Recognizing the surface of the thioesterase YigI with a helical minibinder

A surface that mixes oily side chains with charges and exposed backbone asks two things of a partner: cover the nonpolar parts, and compensate any polar group that loses its water. The site considered here, on the medium/long-chain acyl-CoA thioesterase YigI from Paenibacillaceae, spreads this problem across helices, a strand and several loops. The partner is a helical minibinder of 81 residues.

Target sequence: MDATNPETKLPAEFEIWKEKAESTFWGLLGCEFEELTDKQITVSLDIKPHHLNLIGILHGGVHATMMDSAMGLMAMIARPRESVVTTNLNLHYVAPTGQGRIIVTAELVHMSRKLVNTQAYARTGDGELLAFGTGTFRVIEPKAPVPADDHN

Starting binder: DDDDDALDARYFRALRRLIRRGKSKGVPFEDLLFLVIVPGIMPPSEAYEAIEAFVREHGLEGDPDVQAIMAELRDVARRRQ

This is the structural model for those sequences.
């Protein structure tokens, strides 16, 4: 409940975004944003049992979600008036982990008119490298505001 | 377009400052993510209005740094539209 300002007139897009963010894969996993600088975005996750694969290590899909999300946000910020979509993720998993906190950093590598290239690193809280990779995002024109969900 | 690229750079810089200032003021980081996606889901004038409403919702409108950032965002929005 946002009960801090009785005269708040938020646009419909914000309410739609809040509902989507709470129910997205990002939110389901429990990922958190930590920091945004001029060069870098940092996100984190406290590993829980449901993040693990059958052999007790962090699922590669969780790594991929965090790295794609962090790199995608870098691309969105680099192209603030446009939409971007992931067209390639190239990820390398170099060490397992099964507990603790993981930290993903992402940054811009290169941008052209239609493409944004990024890189990311996933590390333990102690700085041990767990995974790294690149992401390519294609720039597309702005979309219409997201409508209220009235589909059945 | 070189002019559009310059305006986007100004917008991007101002938006990052707003996100960092909101974080320092205790705005939940998940709420601040709205500011990241707004430019990609609505036209510049609507984006400005959405950001202004966001600032008001989180009680940031009295902060002089936020006021300066919003003036910059307003100028960019007017020039792009």
């Amino acid at each position: 409940m946002d009960a801090t300002n009785p005269e708040t007139k938020l646009p419909a897009e914000f309410e739609i975004w809040k509902e989507k963010a709470e129910s997205t894969f990002w939110g389901l996993l429990g990922c958190e944003f930590e920091e945004l600088t001029d060069k870098q975005i940092t996100v984190s996750l406290d590993i829980k049992p449901h993040h693990l694969n059958l052999i007790g290590i962090l699922h590669g899909g969780v790594h991929a979600t965090m790295m794609d999300s962090a790199m995608g946000l870098m691309a969105m910020i680099a192209r603030p008036r446009e939409s971007v979509v992931t067209t390639n993720l190239n990820l390398h998993y170099v060490a397992p982990t099964g507990q603790g906190r993981i930290i993903v950093t992402a940054e811009l590598v290169h941008m052209s008119r239609k493409l944004v290239n990024t890189q990311a690193y996933a590390r333990t809280g102690d700085g041990e490298l767990l995974a790294f990779g690149t992401g390519t995002f294609r720039v597309i024109e702005p979309k219409a505001p997201v409508p209220a969900d009235d589909h059945n | 377009d070189d002019d559009d690229d310059a305006l986007d750079a100004r917008y991007f810089r101002a938006l990052r400052r707003l996100i960092r200032r909101g974080k320092s003021k205790g705005v939940p980081f998940e709420d601040l993510l709205f500011l990241v996606i707004v430019p990609g889901i609505m036209p510049p004038s609507e984006a400005y209005e959405a950001i202004e409403a966001f600032v008001r919702e989180h009680g940031l409108e009295g902060d002089p740094d936020v006021q300066a950032i919003m003036a910059e965002l307003r100028d960019v929005a007017r020039r792009r539209q």

The structures and binding effects below are computed, so they are plausible estimates and not measurements. Each step mutates the parent, meaning the best design so far, and is compared with it. Residues of YigI are marked as the target's, and all others belong to the binder.

Step 1 is R16V+E57D, and the binder is predicted to be tighter than the parent. In helix 1, R16 lies against target L36, D38 and I77, forming a salt bridge and a backbone hydrogen bond with that aspartate. Valine only grazes target T37 and D38. In helix 3, the shorter D57 gives up target L10. Elsewhere, I37 reaches target M76 and H58 reaches target F14, so a better overall fit may outweigh the local losses. Neither mutation can be credited alone, and both are carried forward.

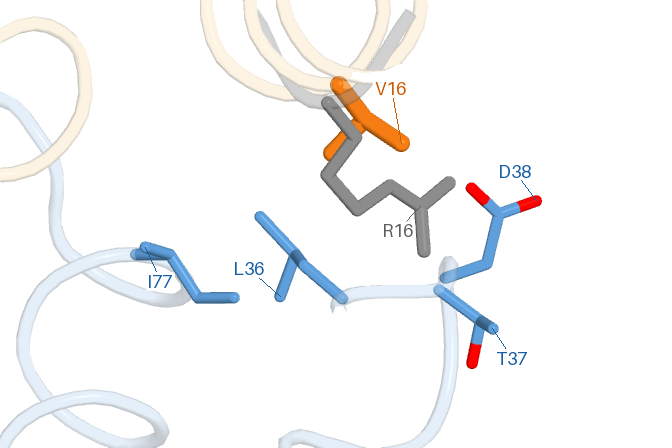
R16V beside target L36, T37, D38 and I77, with the old side chain gray, the new one orange and target residues blue. Throughout, dashed lines are the polar contacts of just the one model drawn; the text follows the consensus of the predictions, so the two can differ.

In step 2, swapping in P43D+F54M is expected to weaken binding. Loop position 43 only brushes target K143, as either proline or aspartate. F54 in helix 3 rests against target F14, whereas methionine finds no lasting partner, and H58 loses the same target ring. Lost aromatic packing is a plausible cause, and the parent stays.

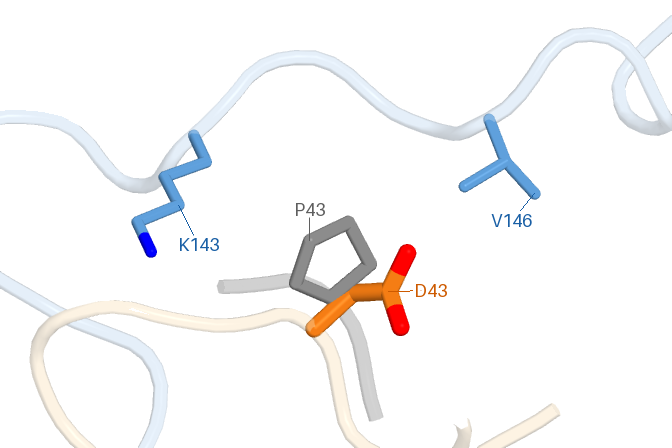
P43D near target K143 and V146.

The P43D variant of step 3 is predicted to bind about as well as the parent. Aspartate loses the faint contact with target K143 at no evident cost, which points to F54M as the likely liability in step 2. The mutation is not kept.

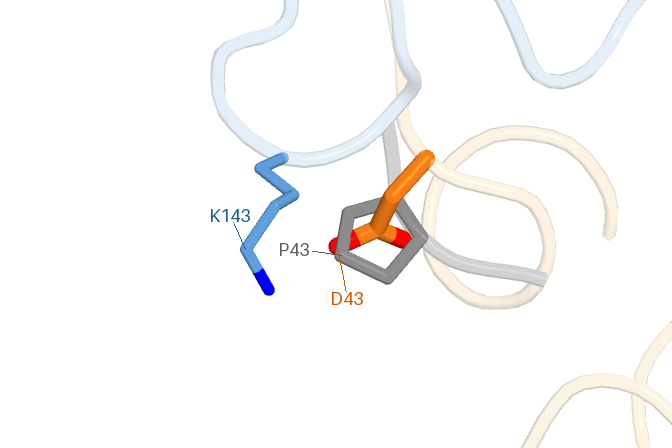
P43D with target K143.

Step 4, R20F+E30M, gives a binder computed to be far looser. In the parent, R20 hydrogen-bonds to the backbone of target L36, while E30 in helix 2 bonds to the backbone of target F33 and lies against target E32 and F33. Neither new side chain can reproduce these polar links to the strand. The variant cannot be placed reliably on the target, and the blame cannot be divided between its mutations.

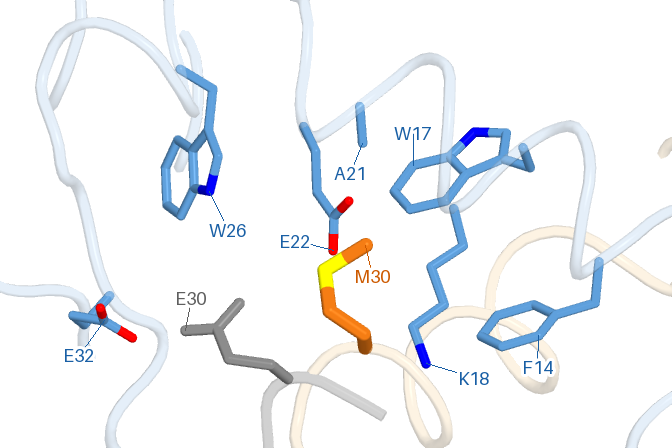
E30M among target W17, K18, A21, E22, W26 and E32.

Introducing D8W in step 5 is predicted to leave a much weaker binder. D8 in helix 1 touches target P80 and forms a salt bridge with target R81, though it also sits near the like charge of target E82. With tryptophan, no dependable binding arrangement emerges. The lost charge, the added bulk or both may be responsible.

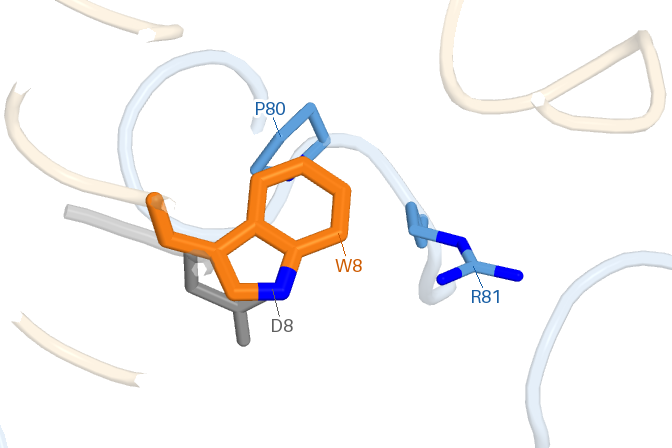
D8W beside target P80 and R81.

The A50H variant of step 6 is modelled as binding far worse. A50 in helix 3 sets its methyl group against target E13, where an imidazole ring may not fit. Crowding remains an inference, because the variant's position on the target is uncertain.

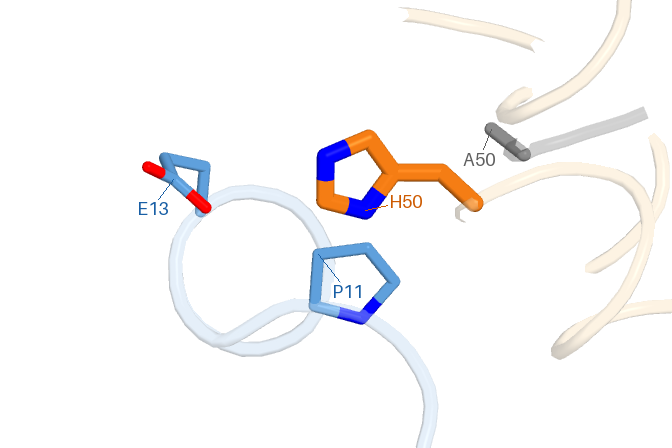
A50H near target P11 and E13.

Step 7 combines F12R+F34K+M42G, and the binder is predicted to be looser than the parent. F12 in helix 1 covers target I77, F34 in helix 2 nestles against target E13, F14 and W17, and the loop residue M42 skims target E13. Charges would seem poor substitutes for the two rings, but the variant yields no trustworthy complex in which to check this.

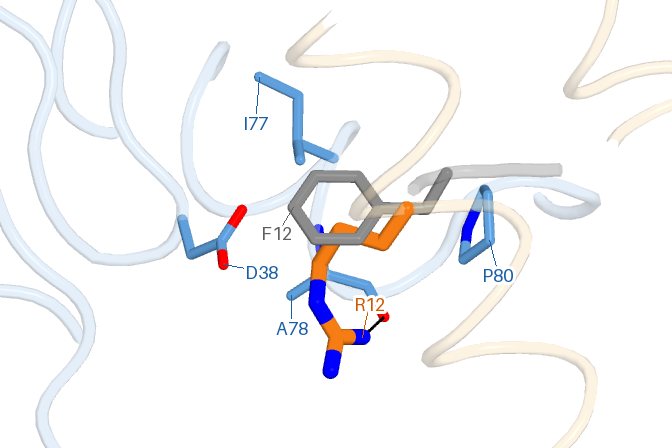
F12R with target D38, I77, A78 and P80.

In step 8, F34K alone is expected to make a far weaker binder, again without a reliable placement. Lysine probably cannot replace a flat, nonpolar ring against target F14 and W17, and burying its charge there would be costly. The contacts do not explain why the triple mutant suffers less. The parent is still the design from step 1.

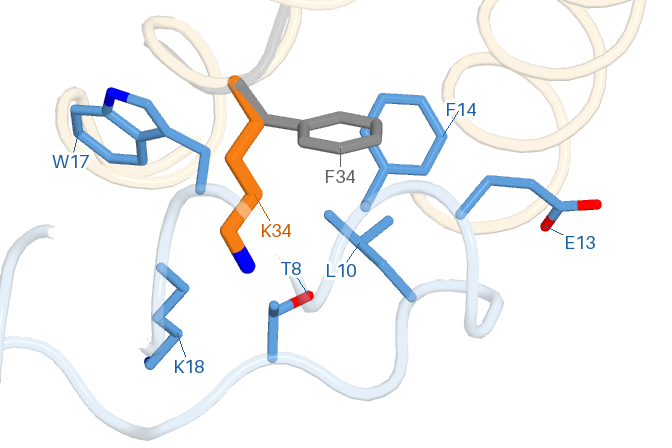
F34K among target L10, E13, F14, W17 and K18.

The G40K variant of step 9 is predicted to bind far better. G40 in helix 2 uses its own backbone to hydrogen-bond with target P80 and S83. Lysine instead bonds to the backbone of target M76, R79, P80 and E82, and lies along target M76 and E82. Here a target helix gives way to a loop, and exposed carbonyl oxygens probably make a good nest for an ammonium group. The binder shifts, and salt bridges from D8 to target R81 and from K23 to target E35 are lost. This variant becomes the parent.

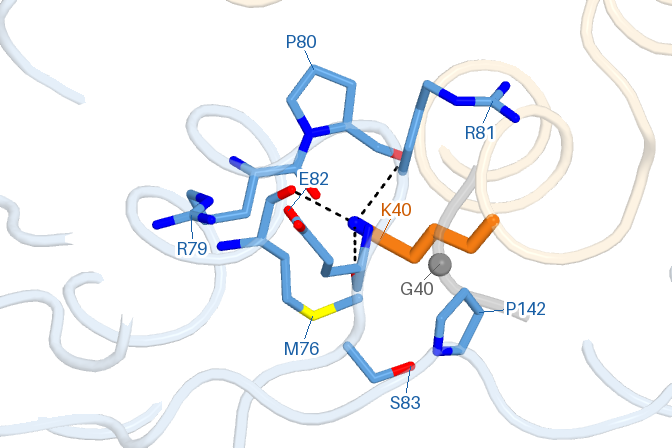
G40K with target M76, R79, P80, R81, E82 and S83.

Step 10, K40Y, is computed to loosen binding greatly. Tyrosine still touches target M76 but makes none of the lysine's backbone hydrogen bonds. The binder shifts again, and recovering the bridge from D8 to target R81 does not compensate. The position seems to reward lysine's polar tip more than mere bulk, and K40 stays.

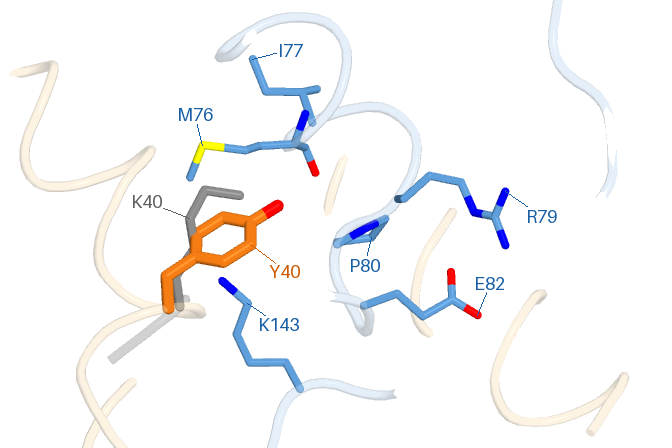
K40Y near target M76, R79, P80 and E82, with the old binder laid onto the new pose.

Swapping in R80L at step 11 is predicted to strengthen binding. R80 in helix 4 holds a positive charge close to target R81. Leucine packs against that arginine instead, as Y11 now does, and D8 regains its salt bridge to it. Relief of charge repulsion is the likely reason for the gain, and L80 is carried forward.

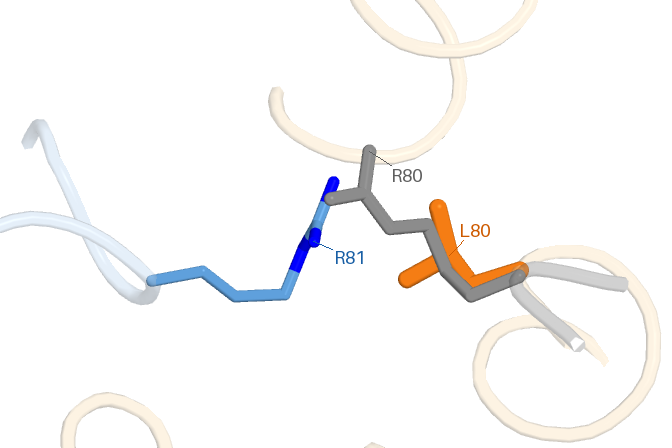
R80L beside target R81.

The V38A+V55L variant of step 12 is expected to bind about as well as the parent. These positions, in helices 2 and 3, have no persistent contact with the target before or after mutation, which fits the neutral result. The parent is unchanged.

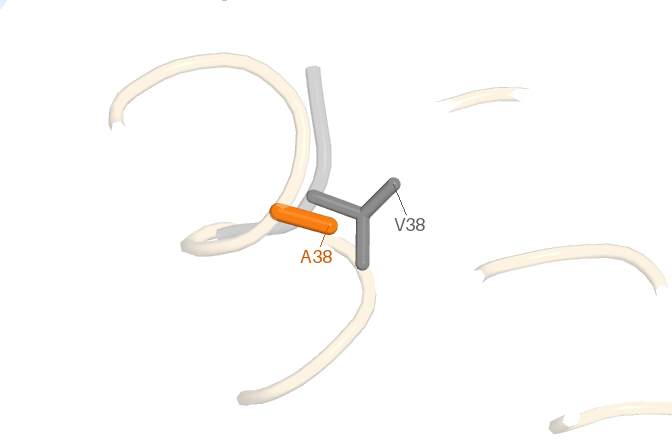
V38A, with no target residue close enough to be drawn.

Step 13, Y11H, leaves the binder on par with the parent in predicted affinity. Y11 in helix 1 covers target P80 and R81, while the smaller histidine keeps only the proline. A new salt bridge from D5 to target R113 may help offset the loss. The mutation is not adopted.

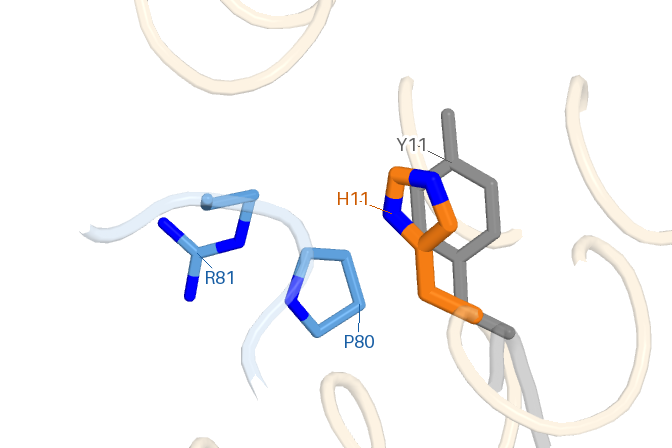
Y11H beside target P80 and R81.

In step 14, introducing D1S+F12A+D57E is predicted to give a stronger binder. Position 1 has no stable target contact in either form. F12 spreads across target D38, M74, I77, A78, P80 and L108, of which alanine retains only the proline. E57, the starting residue, recovers its packing on target L10, and D31 gains contact with target K18. Removing the ring may let the helices settle, or the longer glutamate may supply the benefit, although the opposite exchange accompanied a gain in step 1. The effects cannot be separated, and all three mutations are carried forward.

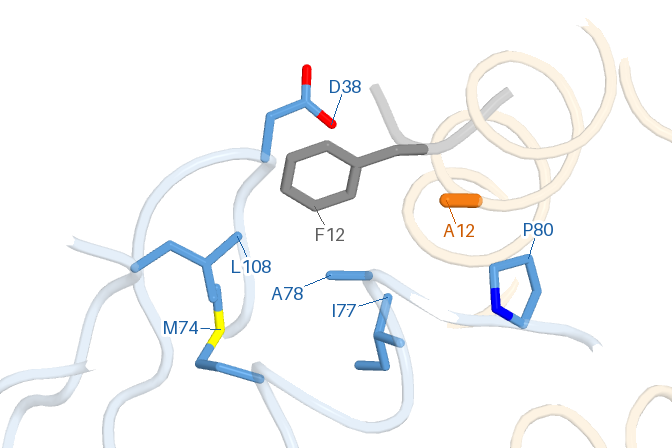
F12A among target D38, M74, I77, A78, P80 and L108.

The D31E variant of step 15 is modelled as binding about equally well. D31 in helix 2 touches target F14 and K18 and forms a salt bridge with the latter. Glutamate keeps only the packing against that lysine, suggesting that the ion pair adds little, as is common where water competes. D31 stays.

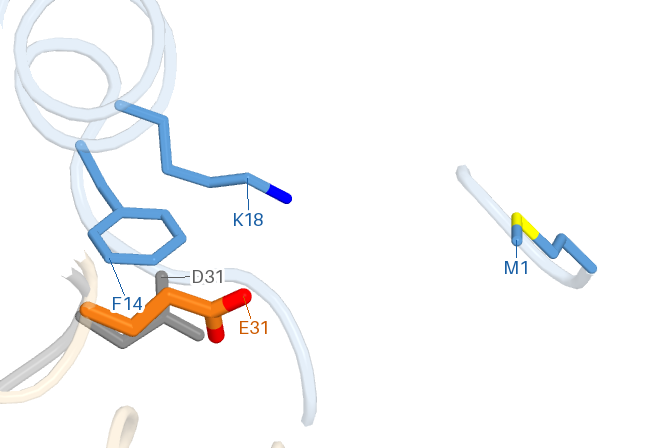
D31E near target M1, F14 and K18.

Step 16 is L32D+L33Q+F34L, with a binder predicted to be far looser. In the parent's helix 2, L32 meets target F33, L33 meets target W17, and F34 meets target F14 and W17. The variant has no well-defined placement and is set aside. Adding polar groups and shrinking the ring probably spoils this nonpolar face, though each mutation's share is unknown.

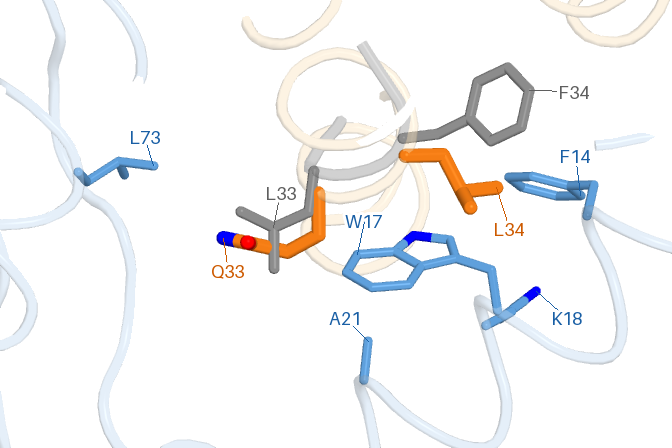
F34L and L33Q near target F14, W17, K18, A21 and L73, with the variant laid onto the earlier design's pose.

Swapping in L7D+Y11L+P43S at step 17 is expected to leave an equally good binder. Position 7 in helix 1 has no lasting target contact either way, leucine covers target P80 and R81 as tyrosine does, and serine gives up the proline's contact with target P145. An aromatic ring thus seems dispensable at position 11. The parent is retained.

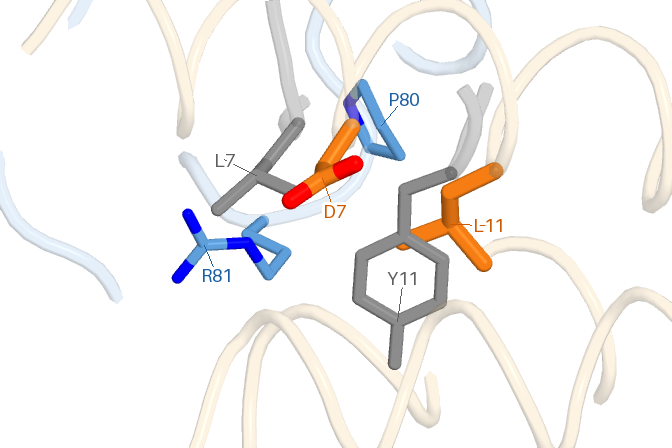
Y11L and L7D with target P80 and R81.

The best design overall is that of step 14. It differs from the start by D1S+F12A+R16V+G40K+R80L and is predicted to bind far better, with a confidently modelled interface.

Final binder: SDDDDALDARYARALVRLIRRGKSKGVPFEDLLFLVIVPKIMPPSEAYEAIEAFVREHGLEGDPDVQAIMAELRDVARRLQ

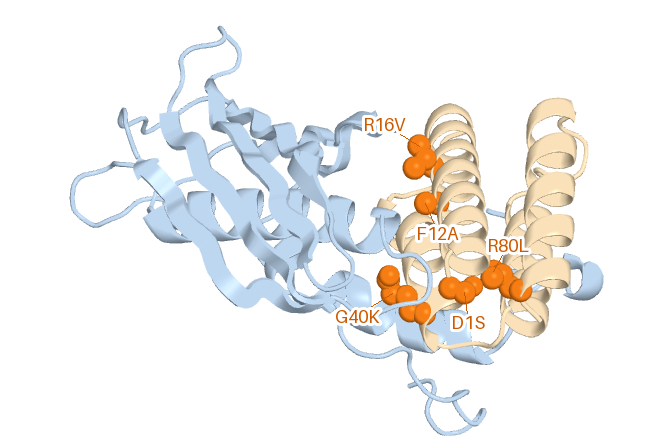
The final complex, with the target pale blue, the binder pale orange and side chains that differ from the start as orange spheres.

The predictions favor a binder whose helix 2 lays a nonpolar face, made of F29, L32, L33, F34, V36 and I37, over target F14, W17, W26, F33, L73, M76 and I77. Within it, phenylalanine at 34 has the most direct support, and F54 appears to help from helix 3. They also favor lysine at 40, donating hydrogen bonds to the backbone of the target's helix end and loop. Around target R81 they prefer aspartate at 8 and a neutral leucine at 80. Position 50 does better small, and hydrogen-bonding side chains seem worth keeping along the target's strand, although positions 20 and 30 are tested only together.

The changes to avoid are charged or polar groups in the nonpolar face, a positive charge at 80, and rings of the kinds tried at 8, 40 and 50. Positions 11, 31 and 43 tolerate the substitutions tried, and small side chains suffice at 12 and 16, so a residue with many contacts is not necessarily one that predicted binding depends on.